Nanobody design against a Bradyrhizobium transcriptional coactivator p15 (PC4) C-terminal domain-containing protein

Target sequence: MAVTKSNAISNAPLDLLPVEVAKLWKSPRNRKQTIVIAIKHYEGHTFLDCRMFGTNEQGQSVPTQRGVTVGIARLPEFAAGVAKALAKARELGLIAEDAQ

Starting nanobody, numbered sequentially along the chain: QVQLVESGGGLVQAGGSLRLSCAASGFTGGILYAWWYRQAPGKEREWVAAIAGFTGLTWYADSVKGRFTISRDNAKNTVYLQMNSLKPEDTAVYYCNVRVMLSGTRFGDYWGQGTQVTVSA

A model of the two together, with the target as the first chain:
């Protein structure tokens, strides 16, 4: 057959990585620093990277040493933990109702 | 246990060059990110350069861009800082900081002990 694209096709999900899934300012008063949430692949492993990026004097968004990484297999547990934190913050009244 | 050893510092005349090394060992994964920082006496520690191990993308502080080059050798788990056209203002203790993949699901952050760079006029 067939000219196979097995190299490209067999790697199709990994070819979509890295994927930035969210970016938010550290705070309204500090828009030079952002929290970047991305799914990445490196050295045969897929993981979530939640990392603070700063802005250098050239205007580039630069990864800082502040952040966490979570192996992809642990991502559902991490997400559930964050969801529980959000629910608790609402229960405690720490989040304004119109910010839901 | 992860070990991170910096080397290559020393005394050099202005205009000279030095190459710093940051060798990481004790894990089977790789270096995800590496940073160089420096701290001169009486000053706050400042960021110098960064590299993403998985892409090879690099970033530099304005004060060193065009003179310094960060690089890595993933096979040796080693990060380098090539410092050219050195100035007395580059005199500082240089620190390597790395984010490493210890295994497929475990990660760690480590700092080197620092290496002195002294640039004489």
């Amino acid at each position: 057959m067939a000219v196979t694209k097995s190299n490209a096709i067999s790697n199709a999900p990994l070819d979509l990585l890295p994927v930035e899934v969210a970016k938010l300012w550290k705070s309204p008063r500090n828009r030079k620093q952002t929290i970047v949430i991305a799914i990445k692949h490196y050295e045969g492993h897929t993981f979530l990277d939640c990392r603070m990026f700063g802005t250098n004097e050239q205007g580039q968004s630069v990864p800082t040493q502040r952040g966490v990484t979570v192996g992809i297999a642990r991502l559902p547990e991490f997400a559930a933990g964050v969801a529980k934190a959000l629910a608790k913050a609402r229960e405690l009244g720490l989040i304004a109702e119109d910010a839901q | 246990q992860v070990q991170l050893v910096e080397s290559g510092g020393g005394l050099v005349q202005a205009g000279g060059s030095l190459r710093l090394s940051c060798a990481a060992s004790g894990f089977t994964g790789g270096i995800l990110y590496a940073w160089w920082y420096r701290q001169a006496p009486g000053k706050e520690r400042e960021w110098v350069a960064a590299i993403a191990g998985f892409t090879g993308l690099t970033w530099y502080a304005d004060s060193v861009k065009g003179r310094f080059t960060i690089s890595r050798d993933n096979a040796k788990n080693t990060v380098y800082l090539q410092m050219n056209s050195l100035k007395p203002e580059d005199t500082a203790v240089y620190y390597c900081n790395v984010r490493v993949m210890l295994s497929g699901t475990r990660f760690g952050d480590y700092w080197g002990q620092g290496t002195q760079v002294t640039v004489s006029a």

All structures and effects on binding were computed, and none was measured.

Trial 1. Once A50N/N97D/F107R was introduced, the nanobody became a weaker predicted binder, and the starting design remained the incumbent. In CDR3, F107 had packed against target F47, T69 and V70, whereas A50 and N97 had only grazed the target. The variant could not be placed reliably. A charged arginine may have suited that largely nonpolar patch poorly, but its effect was not isolated.

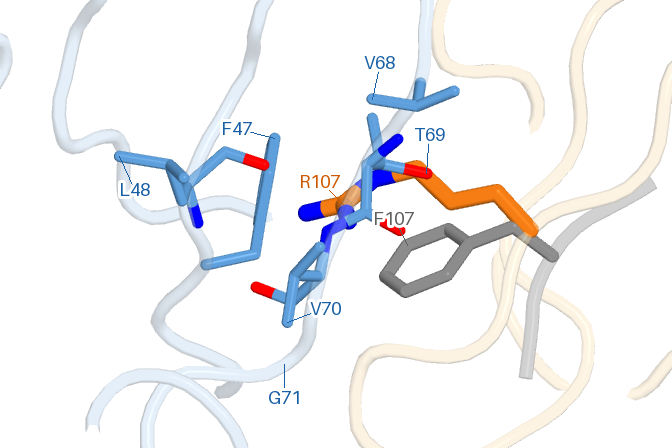
F107R laid onto the earlier pose near target F47, T69 and V70, with the old side chain gray, the new one orange and target residues blue. Each close-up shows one of several predicted models, with close polar atoms joined by dashes; only those that persist from model to model count as bonds in the text.

Trial 2. With R99Y, predicted binding improved, and the variant became the incumbent. The CDR3 arginine had hydrogen-bonded to target T69 but sat close to the like charge of target R51. Tyrosine packed against both and hydrogen-bonded to the side chain and backbone of T69. Replacing repulsion with ring packing probably accounted for the gain, despite the loss of binder N74's hydrogen bond to target Y42.

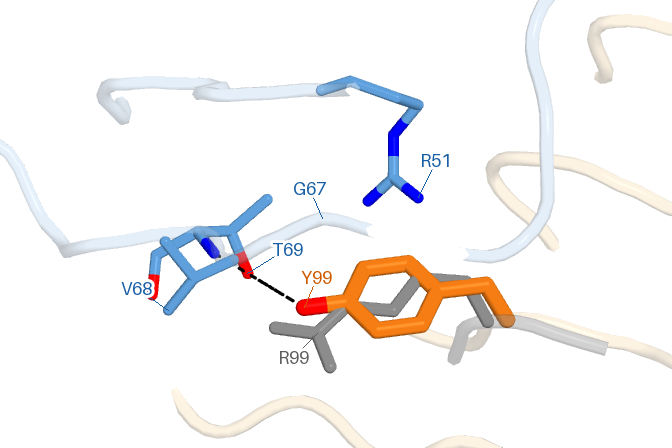
R99Y beside target R51 and T69.

Trial 3. Against the incumbent, G30Y/I31V/L32V/Y33W was predicted to bind far worse. In CDR1, the I31 backbone had hydrogen-bonded to target Y42, and L32 had packed on target Y42 and F47. Binder Y33 had hydrogen-bonded to target K40 and D49 while resting on R51 and P63. No dependable pose emerged. Tryptophan lacks tyrosine's hydroxyl and valine has less reach than leucine, so either could have contributed.

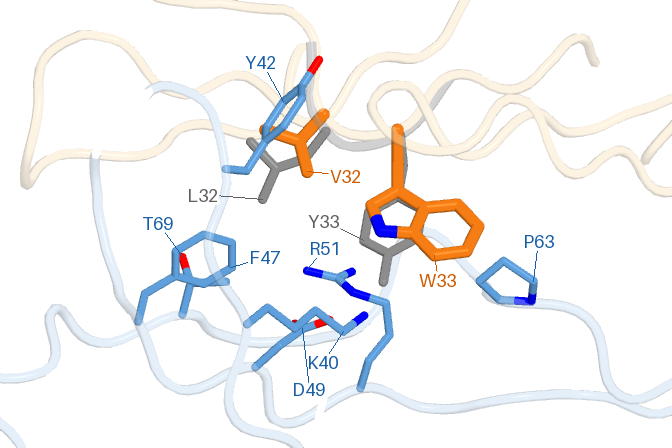
Y33W and L32V laid onto the earlier pose near target K40, Y42, F47 and D49.

Trial 4. When G104N was made in CDR3, predicted binding went down. Asparagine packed against target H45, which glycine had only brushed, and the binder's G53 backbone gained a hydrogen bond to target Y42. However, binder T105 lost its packing on target G71, suggesting that the new contacts came at a cost elsewhere in the loop.

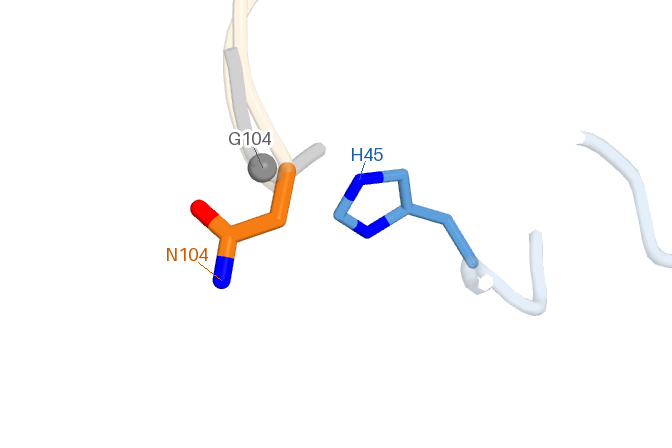
G104N beside target H45.

Trial 5. Once G104P was introduced, the nanobody became a weaker binder in the model. Proline also reached target H45, and binder N74 regained its bond to target Y42. Binder T105 again left target G71, and binder M101 left target F47. In this version of CDR3, replacing the flexible glycine seemed to displace its neighbors.

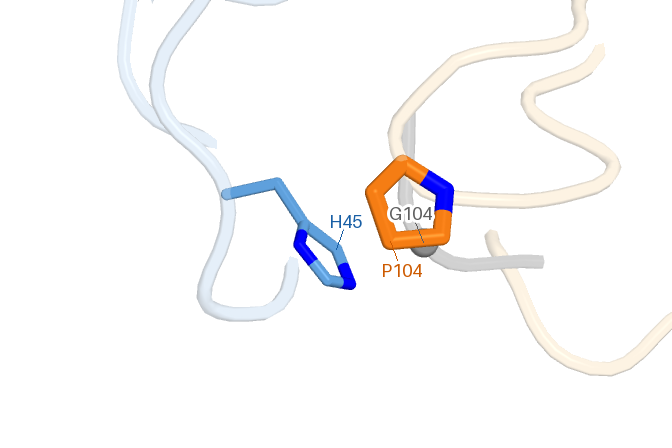
G104P beside target H45.

Trial 6. With D109A, predicted binding held about steady, and the incumbent was kept. This CDR3 aspartate had made only marginal contact with target Q65, and alanine made no consistent contact at all. The carboxylate appeared to contribute little.

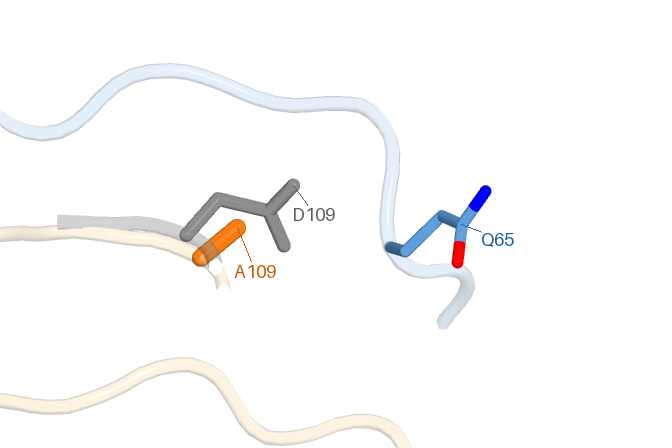
D109A near target Q65.

Trial 7. Compared with the incumbent, Y33W/Y99F/D109K was expected to bind far worse. The binder lost the hydroxyls of both Y33, which had hydrogen-bonded to target K40 and D49, and Y99, which had been bonded to target T69. It also gained a positive charge at a peripheral position. Without a reliable pose the cause stayed open, but keeping both positions aromatic was not enough in this combination.

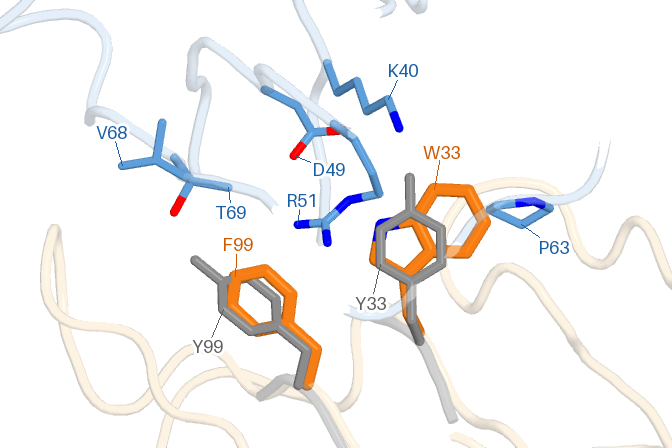
Y33W and Y99F near target K40, D49, R51 and T69.

Trial 8. When M101P was made, computed binding fell sharply. The CDR3 methionine had lain against target Y42, H45 and F47, a group of rings well suited to a long, pliable, nonpolar side chain. The variant had no convincing pose. Proline probably both fell short of that surface and constrained the loop's backbone.

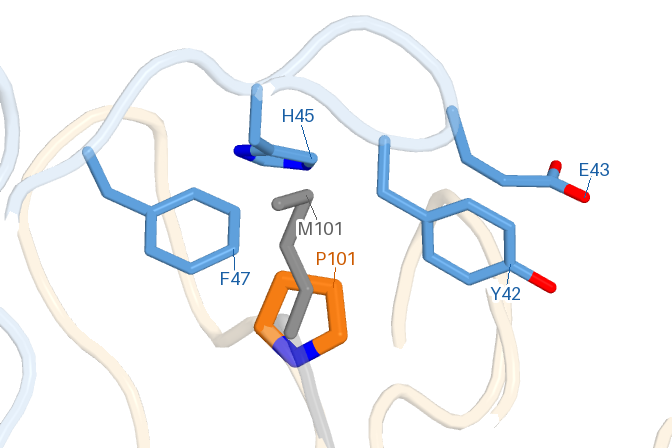
M101P near target Y42, H45 and F47.

Trial 9. Once G53Y was introduced in CDR2, the nanobody became a weaker predicted binder. Tyrosine packed on target Y42, which glycine had scarcely reached, but binder M101 lost contact with target F47. The extra bulk may have shifted the existing fit around these rings.

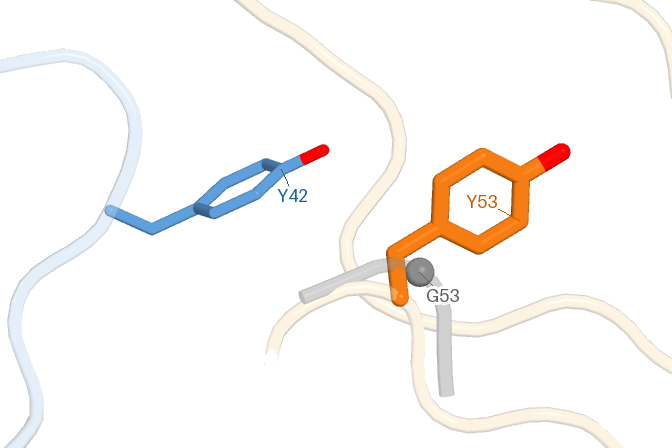
G53Y beside target Y42.

Trial 10. With W59Q, predicted binding weakened greatly. The CDR2 tryptophan had covered target Q60, V62 and P63 and hydrogen-bonded to the backbone of target S61. The glutamine variant could not be positioned with confidence. Glutamine can also donate a hydrogen bond, so the broad indole surface was probably what it failed to replace.

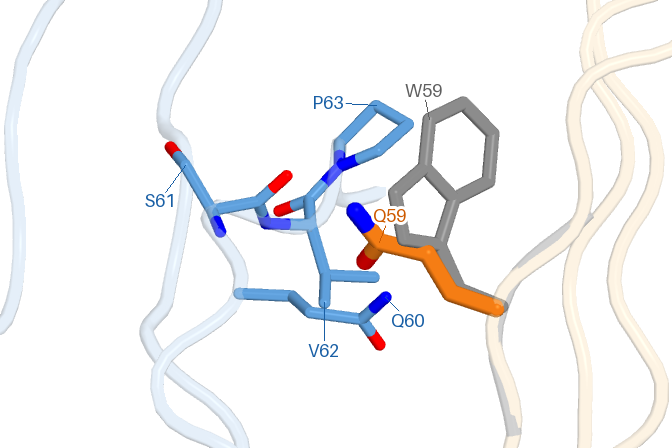
W59Q laid onto the earlier pose near target Q60, S61, V62 and P63.

Trial 11. Against the incumbent, Y33W/A50P/W59Y/Y99E bound far worse in the prediction. It altered the binder's aromatic contacts with target K40 and D49, with Q60 through P63, and with R51 and T69, while placing proline at the base of CDR2. No trustworthy pose resulted. Glutamate at binder position 99 might have paired with target R51, but the other changes prevented any judgment of that.

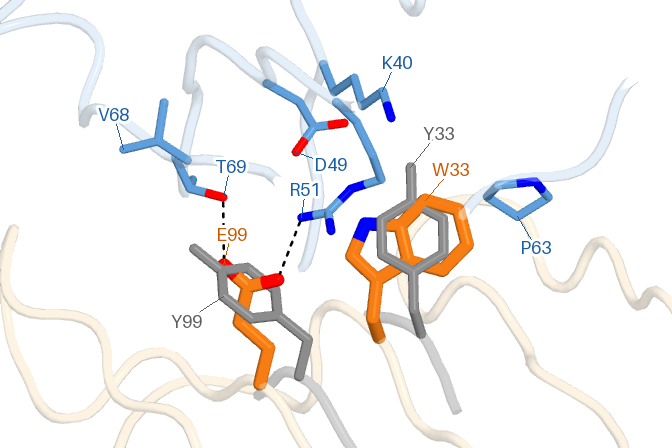
Y33W and Y99E near target K40, D49, R51 and T69.

Trial 12. When L32F/Y33L/Y99N/D109Y was made, predicted binding went down. Binder F32 kept leucine's contacts and extended to target K40 and D49. Binder Y109 packed on target Q65 and hydrogen-bonded to R51 and the backbones of Q65 and G67. However, binder L33 lost the hydrogen bonds to target K40 and D49, and binder N99 lost target T69 and hardly reached R51. The new contacts apparently did not make up for the original tyrosines.

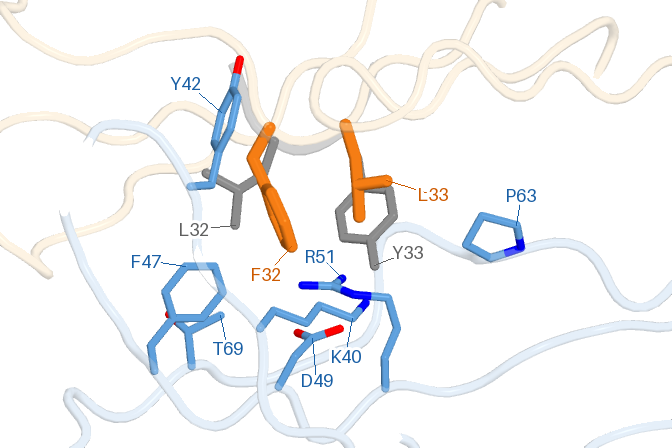
L32F and Y33L near target K40, Y42, F47, D49 and R51.

Trial 13. Once Y33H/Y99N/F107Y was introduced, the nanobody became a far weaker binder in the model. Histidine and asparagine can form hydrogen bonds but are shorter than tyrosine, so they may not have reached target K40, D49 and T69. Binder position 107 also gained a hydroxyl where it had packed on target F47 and T69. The pose was too uncertain to separate these effects.

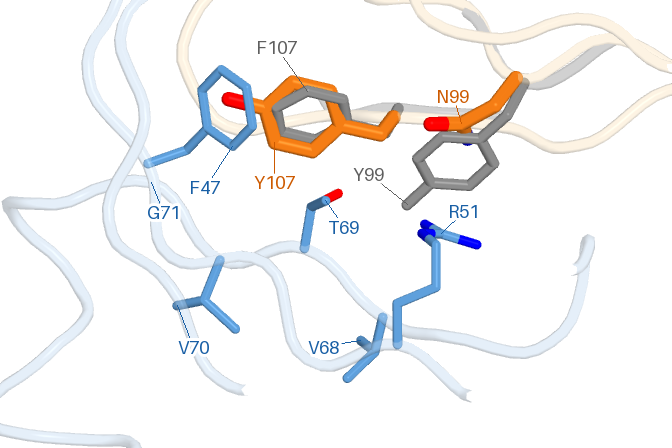
F107Y and Y99N laid onto the earlier pose near target F47, R51 and T69.

Trial 14. With G29L/F54Y/L57E, predicted binding improved, and all three substitutions entered the incumbent. In CDR2, Y54 kept phenylalanine's packing on target K40 and Y42 and added a hydrogen bond to K40. Binder L29 only skimmed target E43 and H45, and binder position 57 had no lasting contact before or after. Binder N74 regained its bond to target Y42, while binder T105 left target G71. The added hydroxyl was a plausible source of the gain, though it was not tested alone.

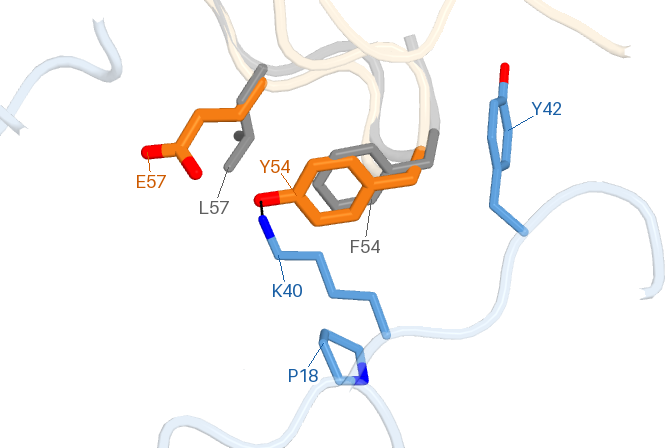
F54Y and L57E, with target P18, K40 and Y42.

Trial 15. Compared with the incumbent, L29G/Y54F/Y99K/M101L was predicted to bind far worse. Reverting binder position 54 removed its hydrogen bond to target K40. Binder K99 lost the bond to target T69 and brought positive charge back beside target R51. Binder L101 kept target H45 but lost Y42 and F47. Any of these could have outweighed the contacts that binder G104 and T105 gained with target H45 and G71.

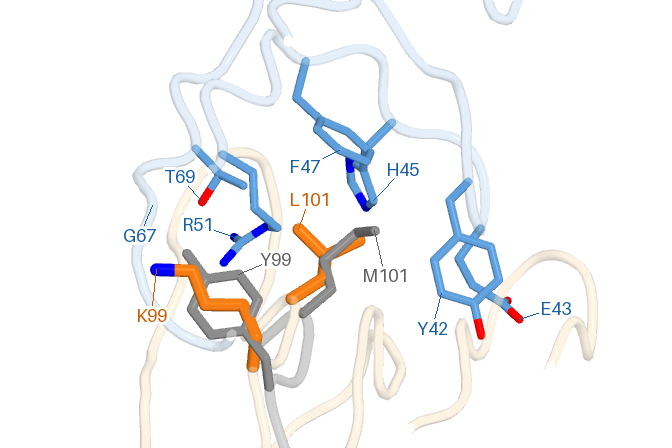
M101L and Y99K near target Y42, H45, F47, R51 and T69.

Trial 16. When G30R/Y54L/G104I/F107Y was made, computed binding dropped steeply. Leucine removed the ring and hydroxyl with which binder Y54 had engaged target K40 and Y42. Bulky side chains replaced two binder glycines at the edge of the interface, and position 107 gained a hydroxyl near target F47. No reliable pose was found, and no single substitution could be blamed.

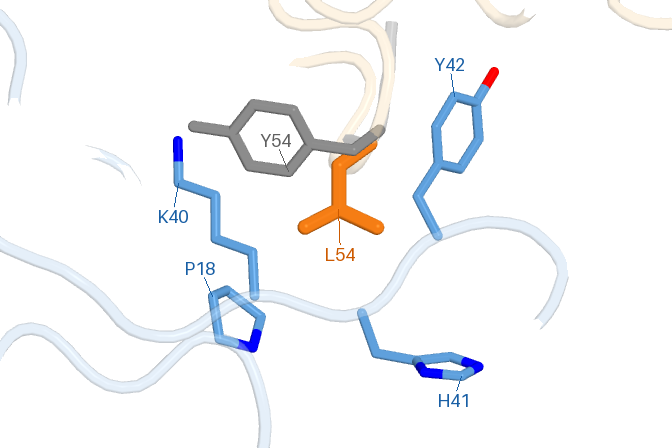
Y54L near target P18, K40 and Y42.

Trial 17. Once L32S was introduced, the nanobody became a far weaker predicted binder. The CDR1 leucine had nestled against target Y42 and F47, and the serine variant lacked a credible pose. A small polar side chain probably left those rings without a nonpolar partner.

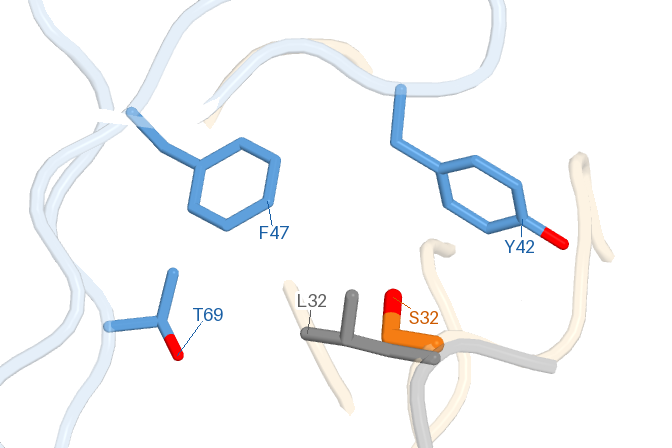
L32S near target Y42 and F47.

Trial 18. With A52T/G104P/F107S/D109A, predicted binding improved, and the variant became the incumbent. Binder S107 traded packing on target F47 and T69 for a hydrogen bond to T69. Binder P104 and L29 packed on target H45, A109 on target Q65, and T55 on target P18. Binder T52 made no steady contact, and binder Y37 lost a hydrogen bond to target Q65. On an earlier incumbent, G104P alone had been unfavorable and D109A about neutral, so the gain may have come from the other substitutions or from the combination.

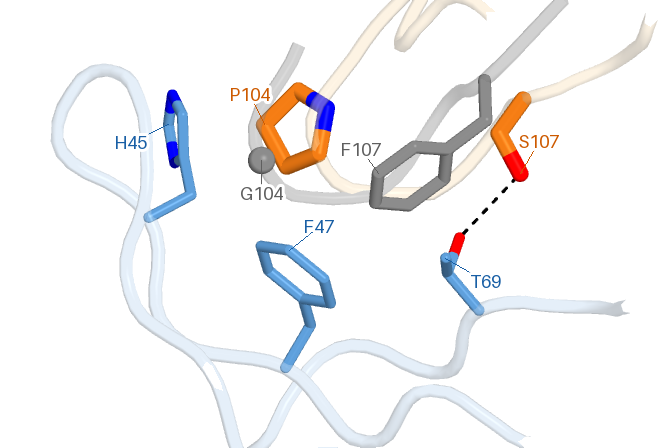
F107S and G104P beside target H45, F47 and T69.

That variant was the best overall, with a confidently modelled interface and far better predicted binding than the starting design. It carried G29L/A52T/F54Y/L57E/R99Y/G104P/F107S/D109A.

Final sequence: QVQLVESGGGLVQAGGSLRLSCAASGFTLGILYAWWYRQAPGKEREWVAAITGYTGETWYADSVKGRFTISRDNAKNTVYLQMNSLKPEDTAVYYCNVYVMLSPTRSGAYWGQGTQVTVSA

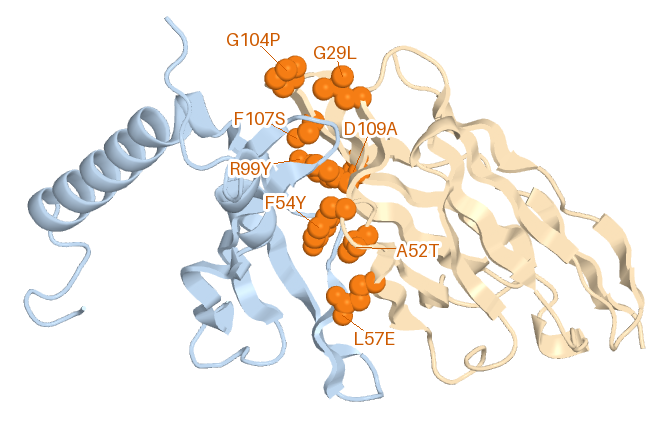
The final complex, with the target pale blue, the binder pale orange and side chains that differ from the start shown as orange spheres.

The predictions favored nonpolar cover for two parts of this target. Target Y42 and F47 were best served by leucine at binder position 32 and methionine at 101, and target Q60, V62 and P63 by tryptophan at 59. Single substitutions at each of these binder positions caused large predicted losses.

Near the target's charged strand residues, the predictions favored tyrosine. The clearest case was binder Y99, which packed against target R51 without repelling it and hydrogen-bonded to target T69 or, in the final design, the G67 backbone. Binder Y33 bonded to target K40 and D49, and Y54 to K40, although both were changed only in combinations. Binder W35, never varied, lay against target P63 through Q65.

The predictions argued against positive charge at binder position 99, serine at 32, glutamine at 59, proline at 101 and tyrosine at 53, and every variant lacking Y33 fared worse. Binder positions 104, 107 and 109 had more freedom: proline, serine and alanine served well together in the final design, but replacing G104 alone was unfavorable.